The target is a DUF4406 domain-containing protein from Corynebacterium.

Target sequence: MTQIAMYLAGPMTGIPEYNYPTFHAAANKFRAAGYTVLSPAEDEYESQLTAPLPENAEHKYDHYLRLGIEKLLKADAVHMLQGWQSSAGATLEHDIAQKLRLAITYEEPPAS

Starting nanobody, numbered sequentially along the chain: EVQLVESGGGLVQAGGSLRLSCVASGIITDDSILAWYRQPPGNERDWVATIERSFTQYADSVKGRFTVSRDNAKNTLYLQMNSLEPEDTATYYCWDLNRDIWGQGTLVTVSS

Predicted starting complex, target first:
Amino acid sequence: MTQIAMYLAGPMTGIPEYNYPTFHAAANKFRAAGYTVLSPAEDEYESQLTAPLPENAEHKYDHYLRLGIEKLLKADAVHMLQGWQSSAGATLEHDIAQKLRLAITYEEPPAS
Amino acid sequence: EVQLVESGGGLVQAGGSLRLSCVASGIITDDSILAWYRQPPGNERDWVATIERSFTQYADSVKGRFTVSRDNAKNTLYLQMNSLEPEDTATYYCWDLNRDIWGQGTLVTVSS
């Protein structure tokens, strides 16, 4: 069975708990709707954050961005979480998703 | 507030067909992610199908028998159910994932 893979993109740095609760809630919702979900906030990603950095650690940002792009390349669709416009990583992933013609959807604002 | 209203449920013999409708009081666009769920008597809700701009997905138990579709001009989500089985008996709900809202449900009873 081939499920549609969805990558979650959004701000993490500077938000309490790296915004993990928001990513987990979105992942649960989309898994419940039949998606395979790729999330930078899952246990494997969290473990990577605590692992020793590769040689040339001065490029930490490049390392984590590369990991996110790897997940994005496996995805069929991308869901942009609120606040993504203020995140350099999420904004770049959005640009990549547009160039690859992936399906892009957006979290609705909570107000209304 | 946006509301979802399902209709089209009823009693049908095994092997029969029904078409369910879910009308939204707000606007449905190509960016909407919409799903059908069902709750068999005495059991938990089960995912049935999801539709978004680029993809449709189905639970294994309904593939080949059910078809999800939508008419954005009418703000309506559809579920065409063919080759119905007694195990399809359930209250069917529609779900707008972007707004995280649910309809009230429509009962489908499939008799042998």

Every structure and outcome below reflects a computational prediction of the interface rather than a laboratory measurement.

## Mutant 1: T56L/Q57M

In predicted binding, the T56L/Q57M mutant improves on the starting design and becomes the incumbent, the best design so far and the parent of subsequent mutants. Both mutations lie in the binder's CDR2. Q57 hydrogen-bonds to the backbone of target I4 and rests against that residue. M57 gives up the bond but lies against both I4 and Y35 of the target, a plausible setting for a flexible, nonpolar side chain. Position 56 makes no steady contact as either residue, so methionine is the likelier contributor, although the two mutations are not separated.

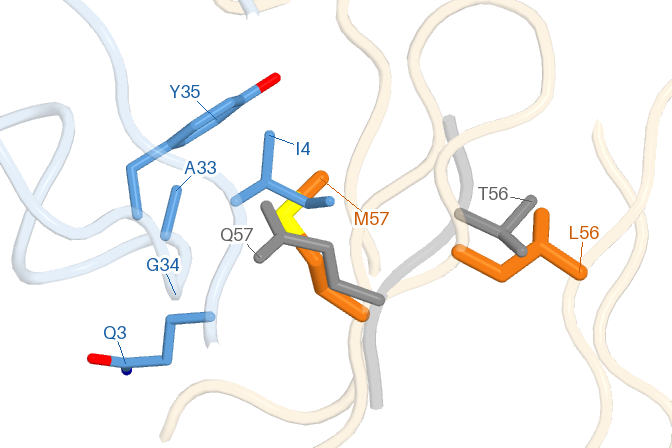
T56L/Q57M near target I4 and Y35, with old side chains in gray, new ones in orange and target residues in blue. In every panel, a dashed line is a polar contact in that particular model; the text follows the consensus of the predictions, so the two can differ.

## Mutant 2: D100N

The binder with D100N is predicted to fall far below the incumbent. D100, in CDR3, only grazes target K29, and the mutant yields no reliable bound structure. Asparagine keeps the size of aspartate but removes its charge, so an attraction to the lysine may be lost. The slight contact does not by itself explain so large an effect.

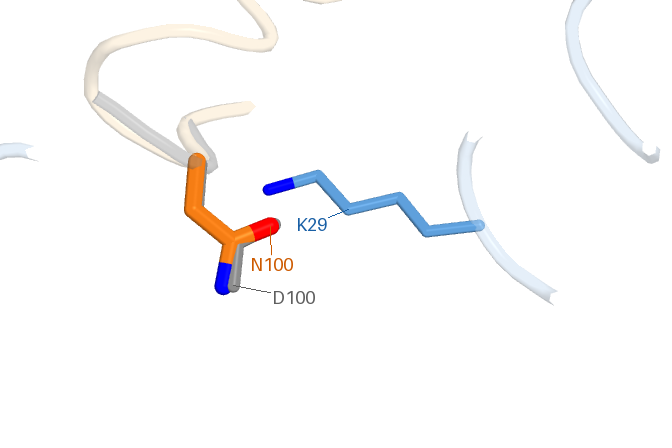
D100N beside target K29, with the mutant laid onto the incumbent's pose.

## Mutant 3: E52L/L97V

With E52L/L97V, predicted binding stays about where it is, and the incumbent is retained. In CDR2, leucine cannot make the hydrogen bond from E52 to target Y35 and leans on target T105 instead. In CDR3, V97 preserves the backbone hydrogen bond to target K29 and the contacts with K29 and F30, while adding target A33. The mutations may each be neutral, or they may offset one another.

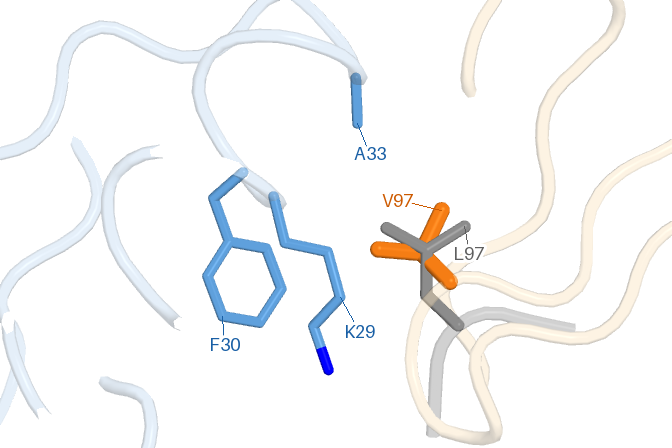
L97V against target K29, F30 and A33.

## Mutant 4: N98T/D100N

Computed binding of the target deteriorates sharply after N98T/D100N. In the incumbent, these CDR3 residues sit at the margin of the interface, N98 brushing target H79, T105, Y106 and E108, and D100 brushing K29. The mutant cannot be placed on the target with confidence. Since D100N has this effect alone, the result shows only that N98T does not rescue it.

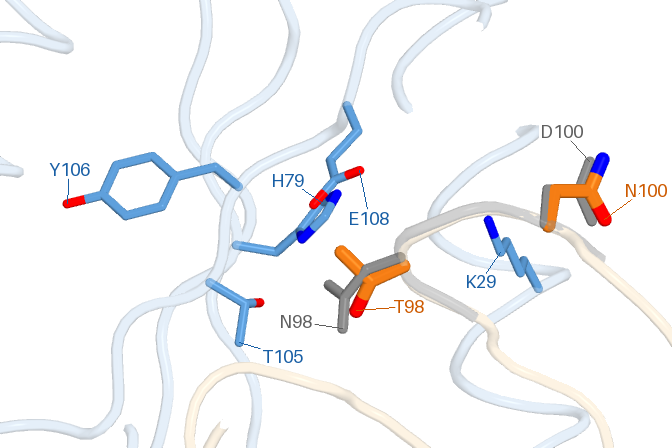
N98T/D100N laid onto the incumbent's pose, near target K29, H79, T105, Y106 and E108.

## Mutant 5: F55M

F55M is a predicted regression from the incumbent. The F55 ring in CDR2 lies against target I4 and D76, whereas methionine retains only I4. Nearby, binder R53 loses its contact with target A103. A flat, rigid ring may cover this surface better than a narrow, flexible chain.

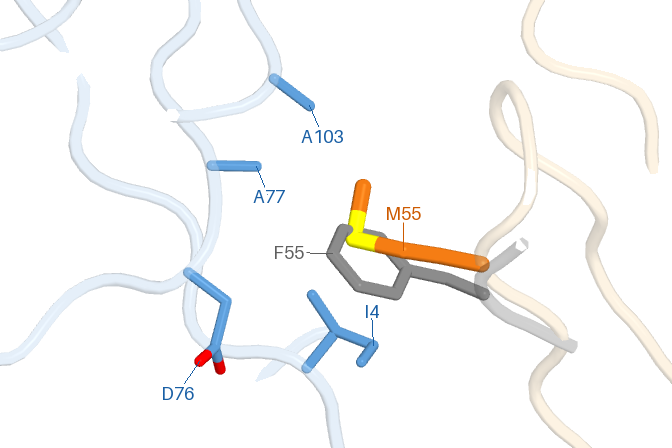
F55M beside target I4, D76 and A103.

## Mutant 6: I33Q/F55Y

In terms of modelled binding, the I33Q/F55Y mutant is impaired. I33, in CDR1, nestles against target F30, Y35 and T105. Glutamine gains a hydrogen bond to T105 and keeps F30, but loses Y35, while Y55 keeps the same partners as F55. Placing a polar amide beside aromatic rings may cost more than the new bond returns, although a penalty from the tyrosine hydroxyl cannot be excluded.

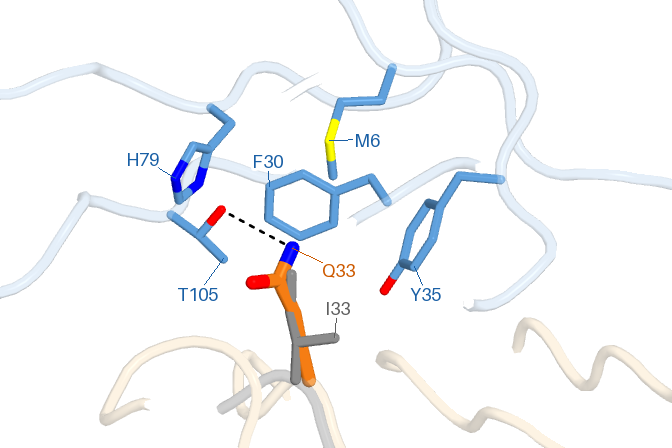
I33Q among target F30, Y35 and T105.

## Mutant 7: L97V

The binder with L97V alone is predicted to outbind the incumbent by a wide margin, and replaces it. V97 again adds target A33 to the contacts with K29 and F30, with the backbone hydrogen bond intact. Elsewhere, binder Y37 and T50 settle against target A32 and A33, respectively, and binder R53 gains a hydrogen bond to the backbone of target R101. The shorter side chain probably lets the binder sit more closely on this target helix. By comparison, E52L appears to cancel the same benefit in mutant 3.

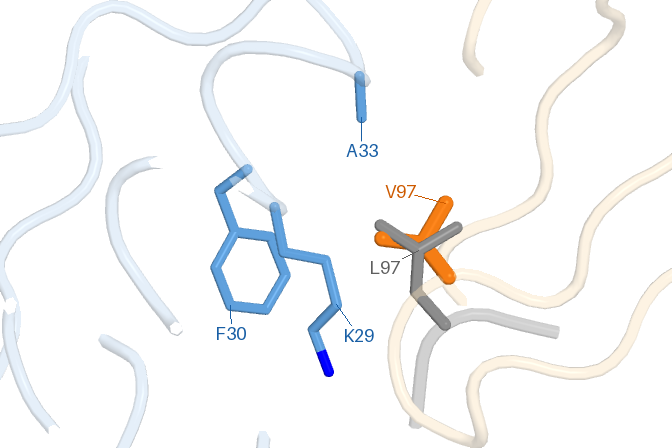
L97V beside target K29, F30 and A33.

## Mutant 8: R53E

With R53E, predicted binding drops steeply. R53, in CDR2, hydrogen-bonds to the backbone of target R101 and lies against A103, whereas E53 makes no lasting contact. Glutamate is shorter, oppositely charged and unable to donate a hydrogen bond to a backbone carbonyl, any of which could contribute. The incumbent stands.

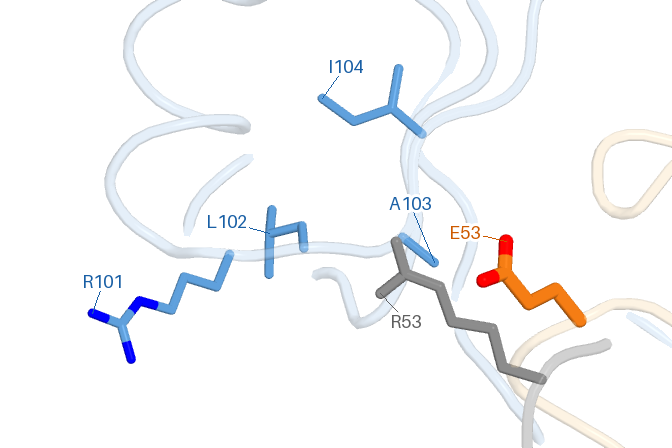
R53E near target R101 and A103.

## Mutant 9: F55M

Predicted binding remains comparable after F55M, now made on the incumbent carrying V97, and the mutation is not kept. As before, methionine holds target I4 and loses D76, but this time the binder's other contacts persist. The improved fit at position 97 may make the ring less important.

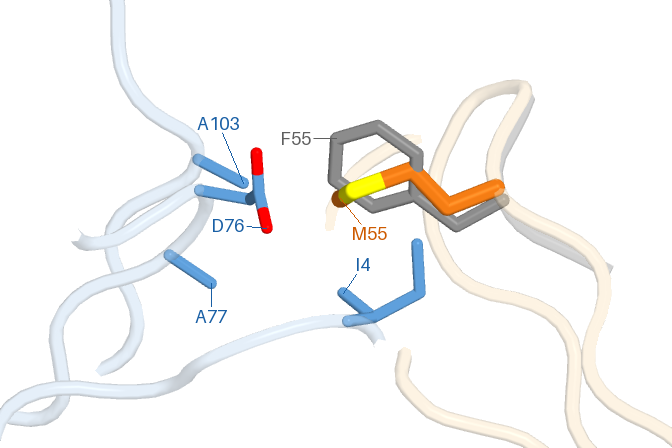
F55M near target I4, D76 and A77.

## Mutant 10: R53L/V97L

R53L/V97L marks a large predicted regression from the incumbent. L53 still touches target A103 but cannot hydrogen-bond to R101. L97 loses target A33, and neighboring binder N98 loses a backbone hydrogen bond to target K29. Because V97L reverses a large gain, it could account for much of the decline, leaving the cost of R53L uncertain.

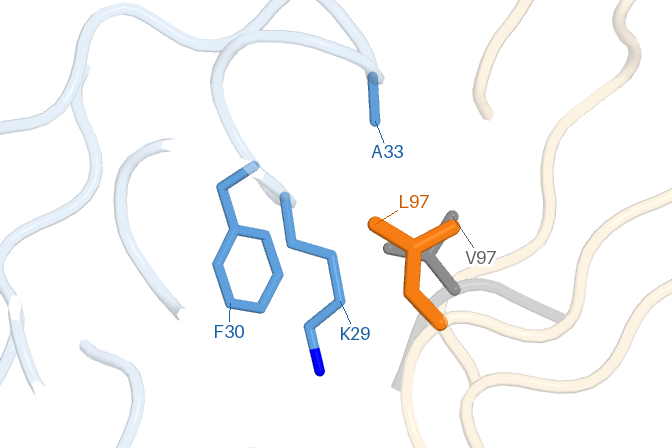
V97L against target K29, F30 and A33.

## Mutant 11: D31E/E52M

As far as predicted binding goes, the D31E/E52M mutant is impaired. Position 31, in CDR1, only skims target I104 and T105 with either acidic residue. M52 keeps a contact with target A103 but lacks the hydrogen bond to Y35, and binder R53 and N98 also lose hydrogen bonds. Together with E52L, this suggests that a nonpolar chain is a poor substitute for E52, although D31E may share the cost.

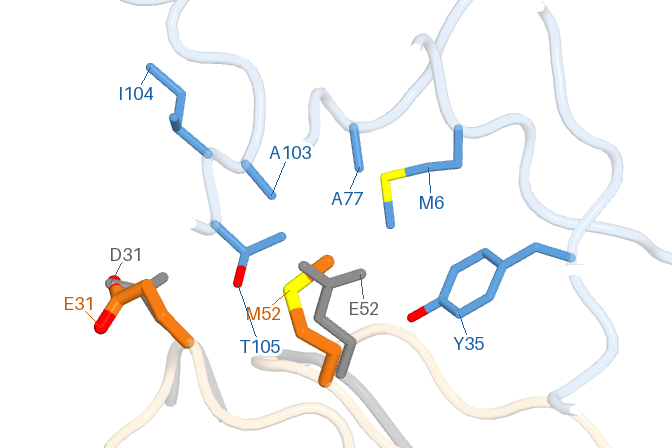
D31E/E52M near target Y35, A103, I104 and T105.

## Mutant 12: E52Y/V97I

The binder with E52Y/V97I is expected to underperform the incumbent substantially. Y52 lies across target A103 and T105 and hydrogen-bonds to the backbone of I104, but abandons Y35. I97, like leucine, lacks the contact with target A33. The hydrogen bonds from binder R53 to target R101 and from binder N98 to target K29 also disappear. Added bulk at either position may shift the binder out of its closer fit.

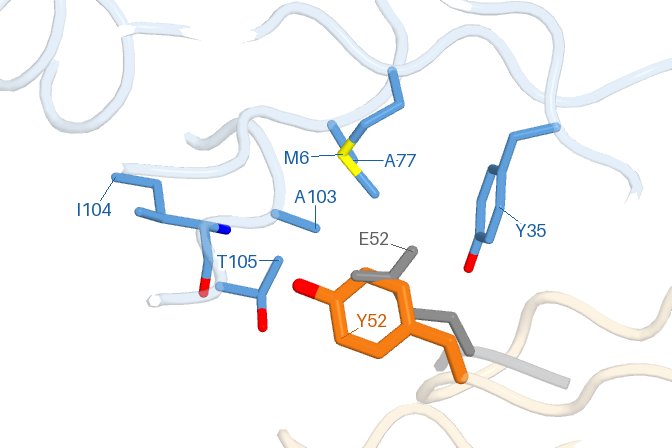
E52Y among target Y35, A103, I104 and T105.

## Mutant 13: V97A/R99N

With V97A/R99N, computed binding falls heavily, and no dependable pose emerges. Alanine offers less surface than valine to target K29, F30 and A33, while asparagine cannot sustain the salt bridge between binder R99 and target E108. Either loss could unsettle CDR3, and their effects cannot be separated.

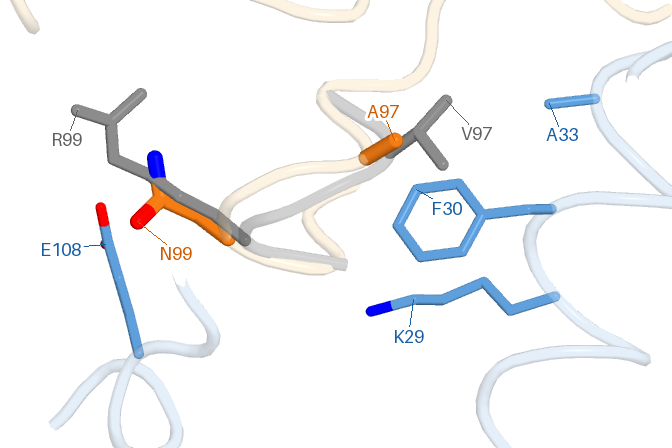
V97A/R99N laid onto the incumbent's pose, near target K29, F30, A33 and E108.

## Mutant 14: M57R/R99Y

Modelled binding deteriorates severely after M57R/R99Y, and the binder's placement is again uncertain. Arginine brings a charge to the position where methionine lies against target I4 and Y35, and tyrosine removes the charge that pairs with target E108. Both mutants lacking R99 fare badly, which points to the salt bridge, but each carries another plausible cause.

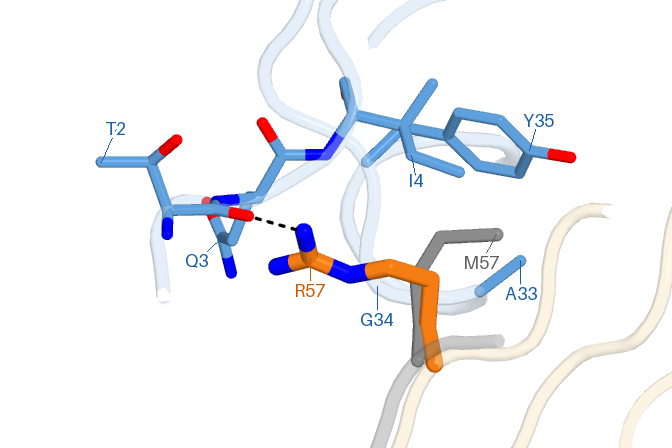
M57R near target I4 and Y35.

## Mutant 15: D31N/S54W

D31N/S54W is a predicted improvement on the incumbent and takes its place. Whereas D31 scarcely reaches the target, N31 rests on target T105 and Y106 and hydrogen-bonds to the Y106 backbone, plausibly because its amide can act as a donor. In CDR2, S54 has no steady contact, but the broad W54 ring covers target A103 and I104. Both mutations thus engage the same target strand, and either may supply the gain. Binder R53 loses its hydrogen bond to target R101, so that bond appears dispensable here.

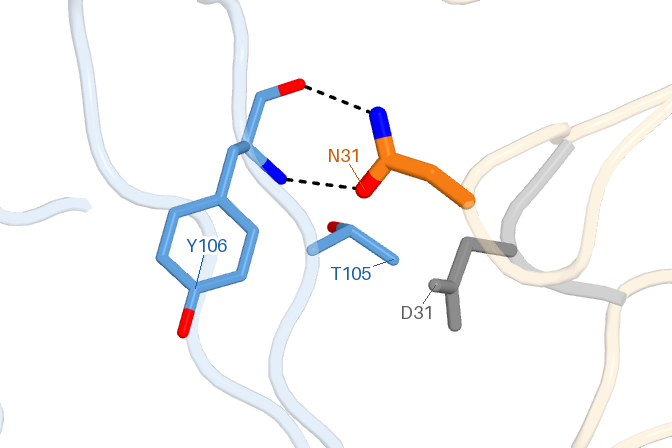
D31N beside target T105 and Y106, with the previous binder laid onto the new pose.

## Mutant 16: N98F

In predicted binding, the N98F mutant is weaker than the incumbent. N98 hydrogen-bonds to target K29 through its own backbone and also bonds to the backbone of target Y106. Phenylalanine exchanges these for contacts with target F30 and H79. Binder V97 loses its hydrogen bond to K29, and binder N31 and I33 lose contact with target T105, suggesting that the ring displaces its neighbors.

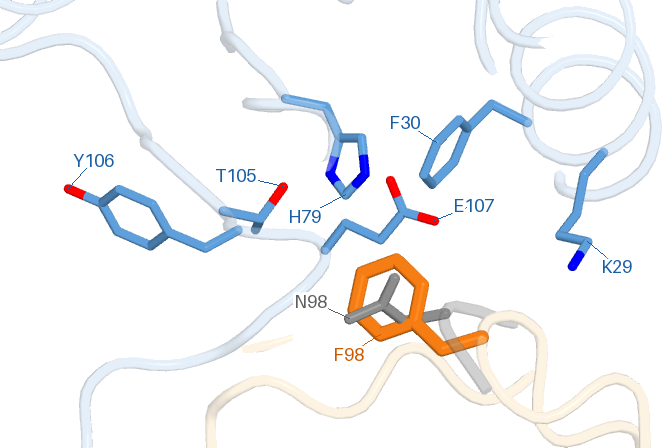
N98F among target K29, F30, H79 and Y106.

## Mutant 17: N31S

The binder with N31S is predicted to underperform the incumbent. Serine gives up the contacts with target T105 and Y106, including the hydrogen bond, and merely brushes E108. Binder I33 also loses target T105, while binder N98 and D100 lose their interactions with target K29. Serine is probably too short to bridge this gap, which supports a role for N31 without establishing how much W54 contributes.

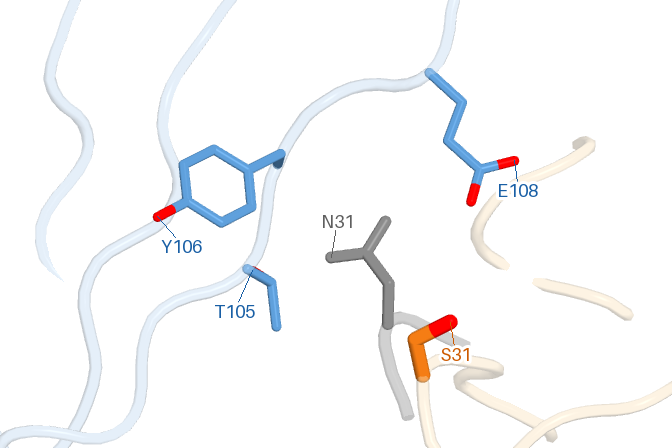
N31S near target T105, Y106 and E108.

## The final design and the target's preferences

The best design is mutant 15, which carries D31N/S54W/T56L/Q57M/L97V. It has a confidently modelled interface and is predicted to bind far better than the starting nanobody.

Final sequence: EVQLVESGGGLVQAGGSLRLSCVASGIITDNSILAWYRQPPGNERDWVATIERWFLMYADSVKGRFTVSRDNAKNTLYLQMNSLEPEDTATYYCWDVNRDIWGQGTLVTVSS

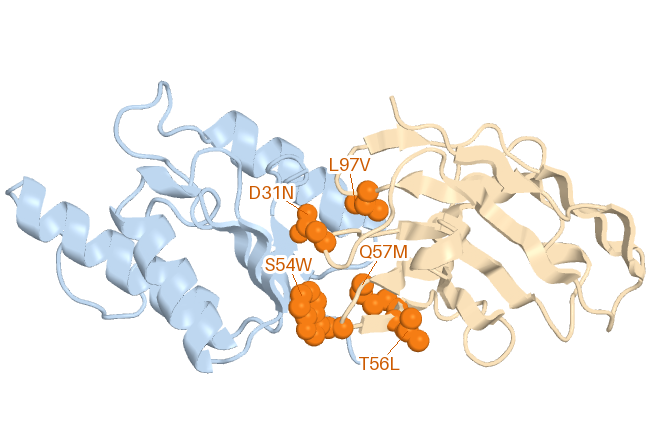
The final complex, with the target in pale blue, the binder in pale orange and side chains that differ from the start as orange spheres.

On the target helix bearing K29, F30, A32 and A33, the predictions favor a compact, branched hydrophobic residue at binder position 97, where valine gives the clearest single gain. Binder W95 and the framework residues Y37, W47 and T50 also meet this helix, although their replacement is untested. Along the target strand from A103 to Y106, the favored design places asparagines at binder positions 31 and 98 to hydrogen-bond with the backbone, and a large aromatic residue at 54. Around target I4, F30 and Y35, it uses nonpolar side chains, namely binder I33, F55 and M57, with E52 supplying a hydrogen bond to Y35.

The predictions disfavor neutralizing binder D100, reversing the charge of R53, restoring leucine at 97, shortening N31 to serine and placing phenylalanine at 98. Less certainly, because the evidence comes from paired mutations, they also favor keeping binder E52 and R99 and avoiding polar or charged residues at 33 and 57.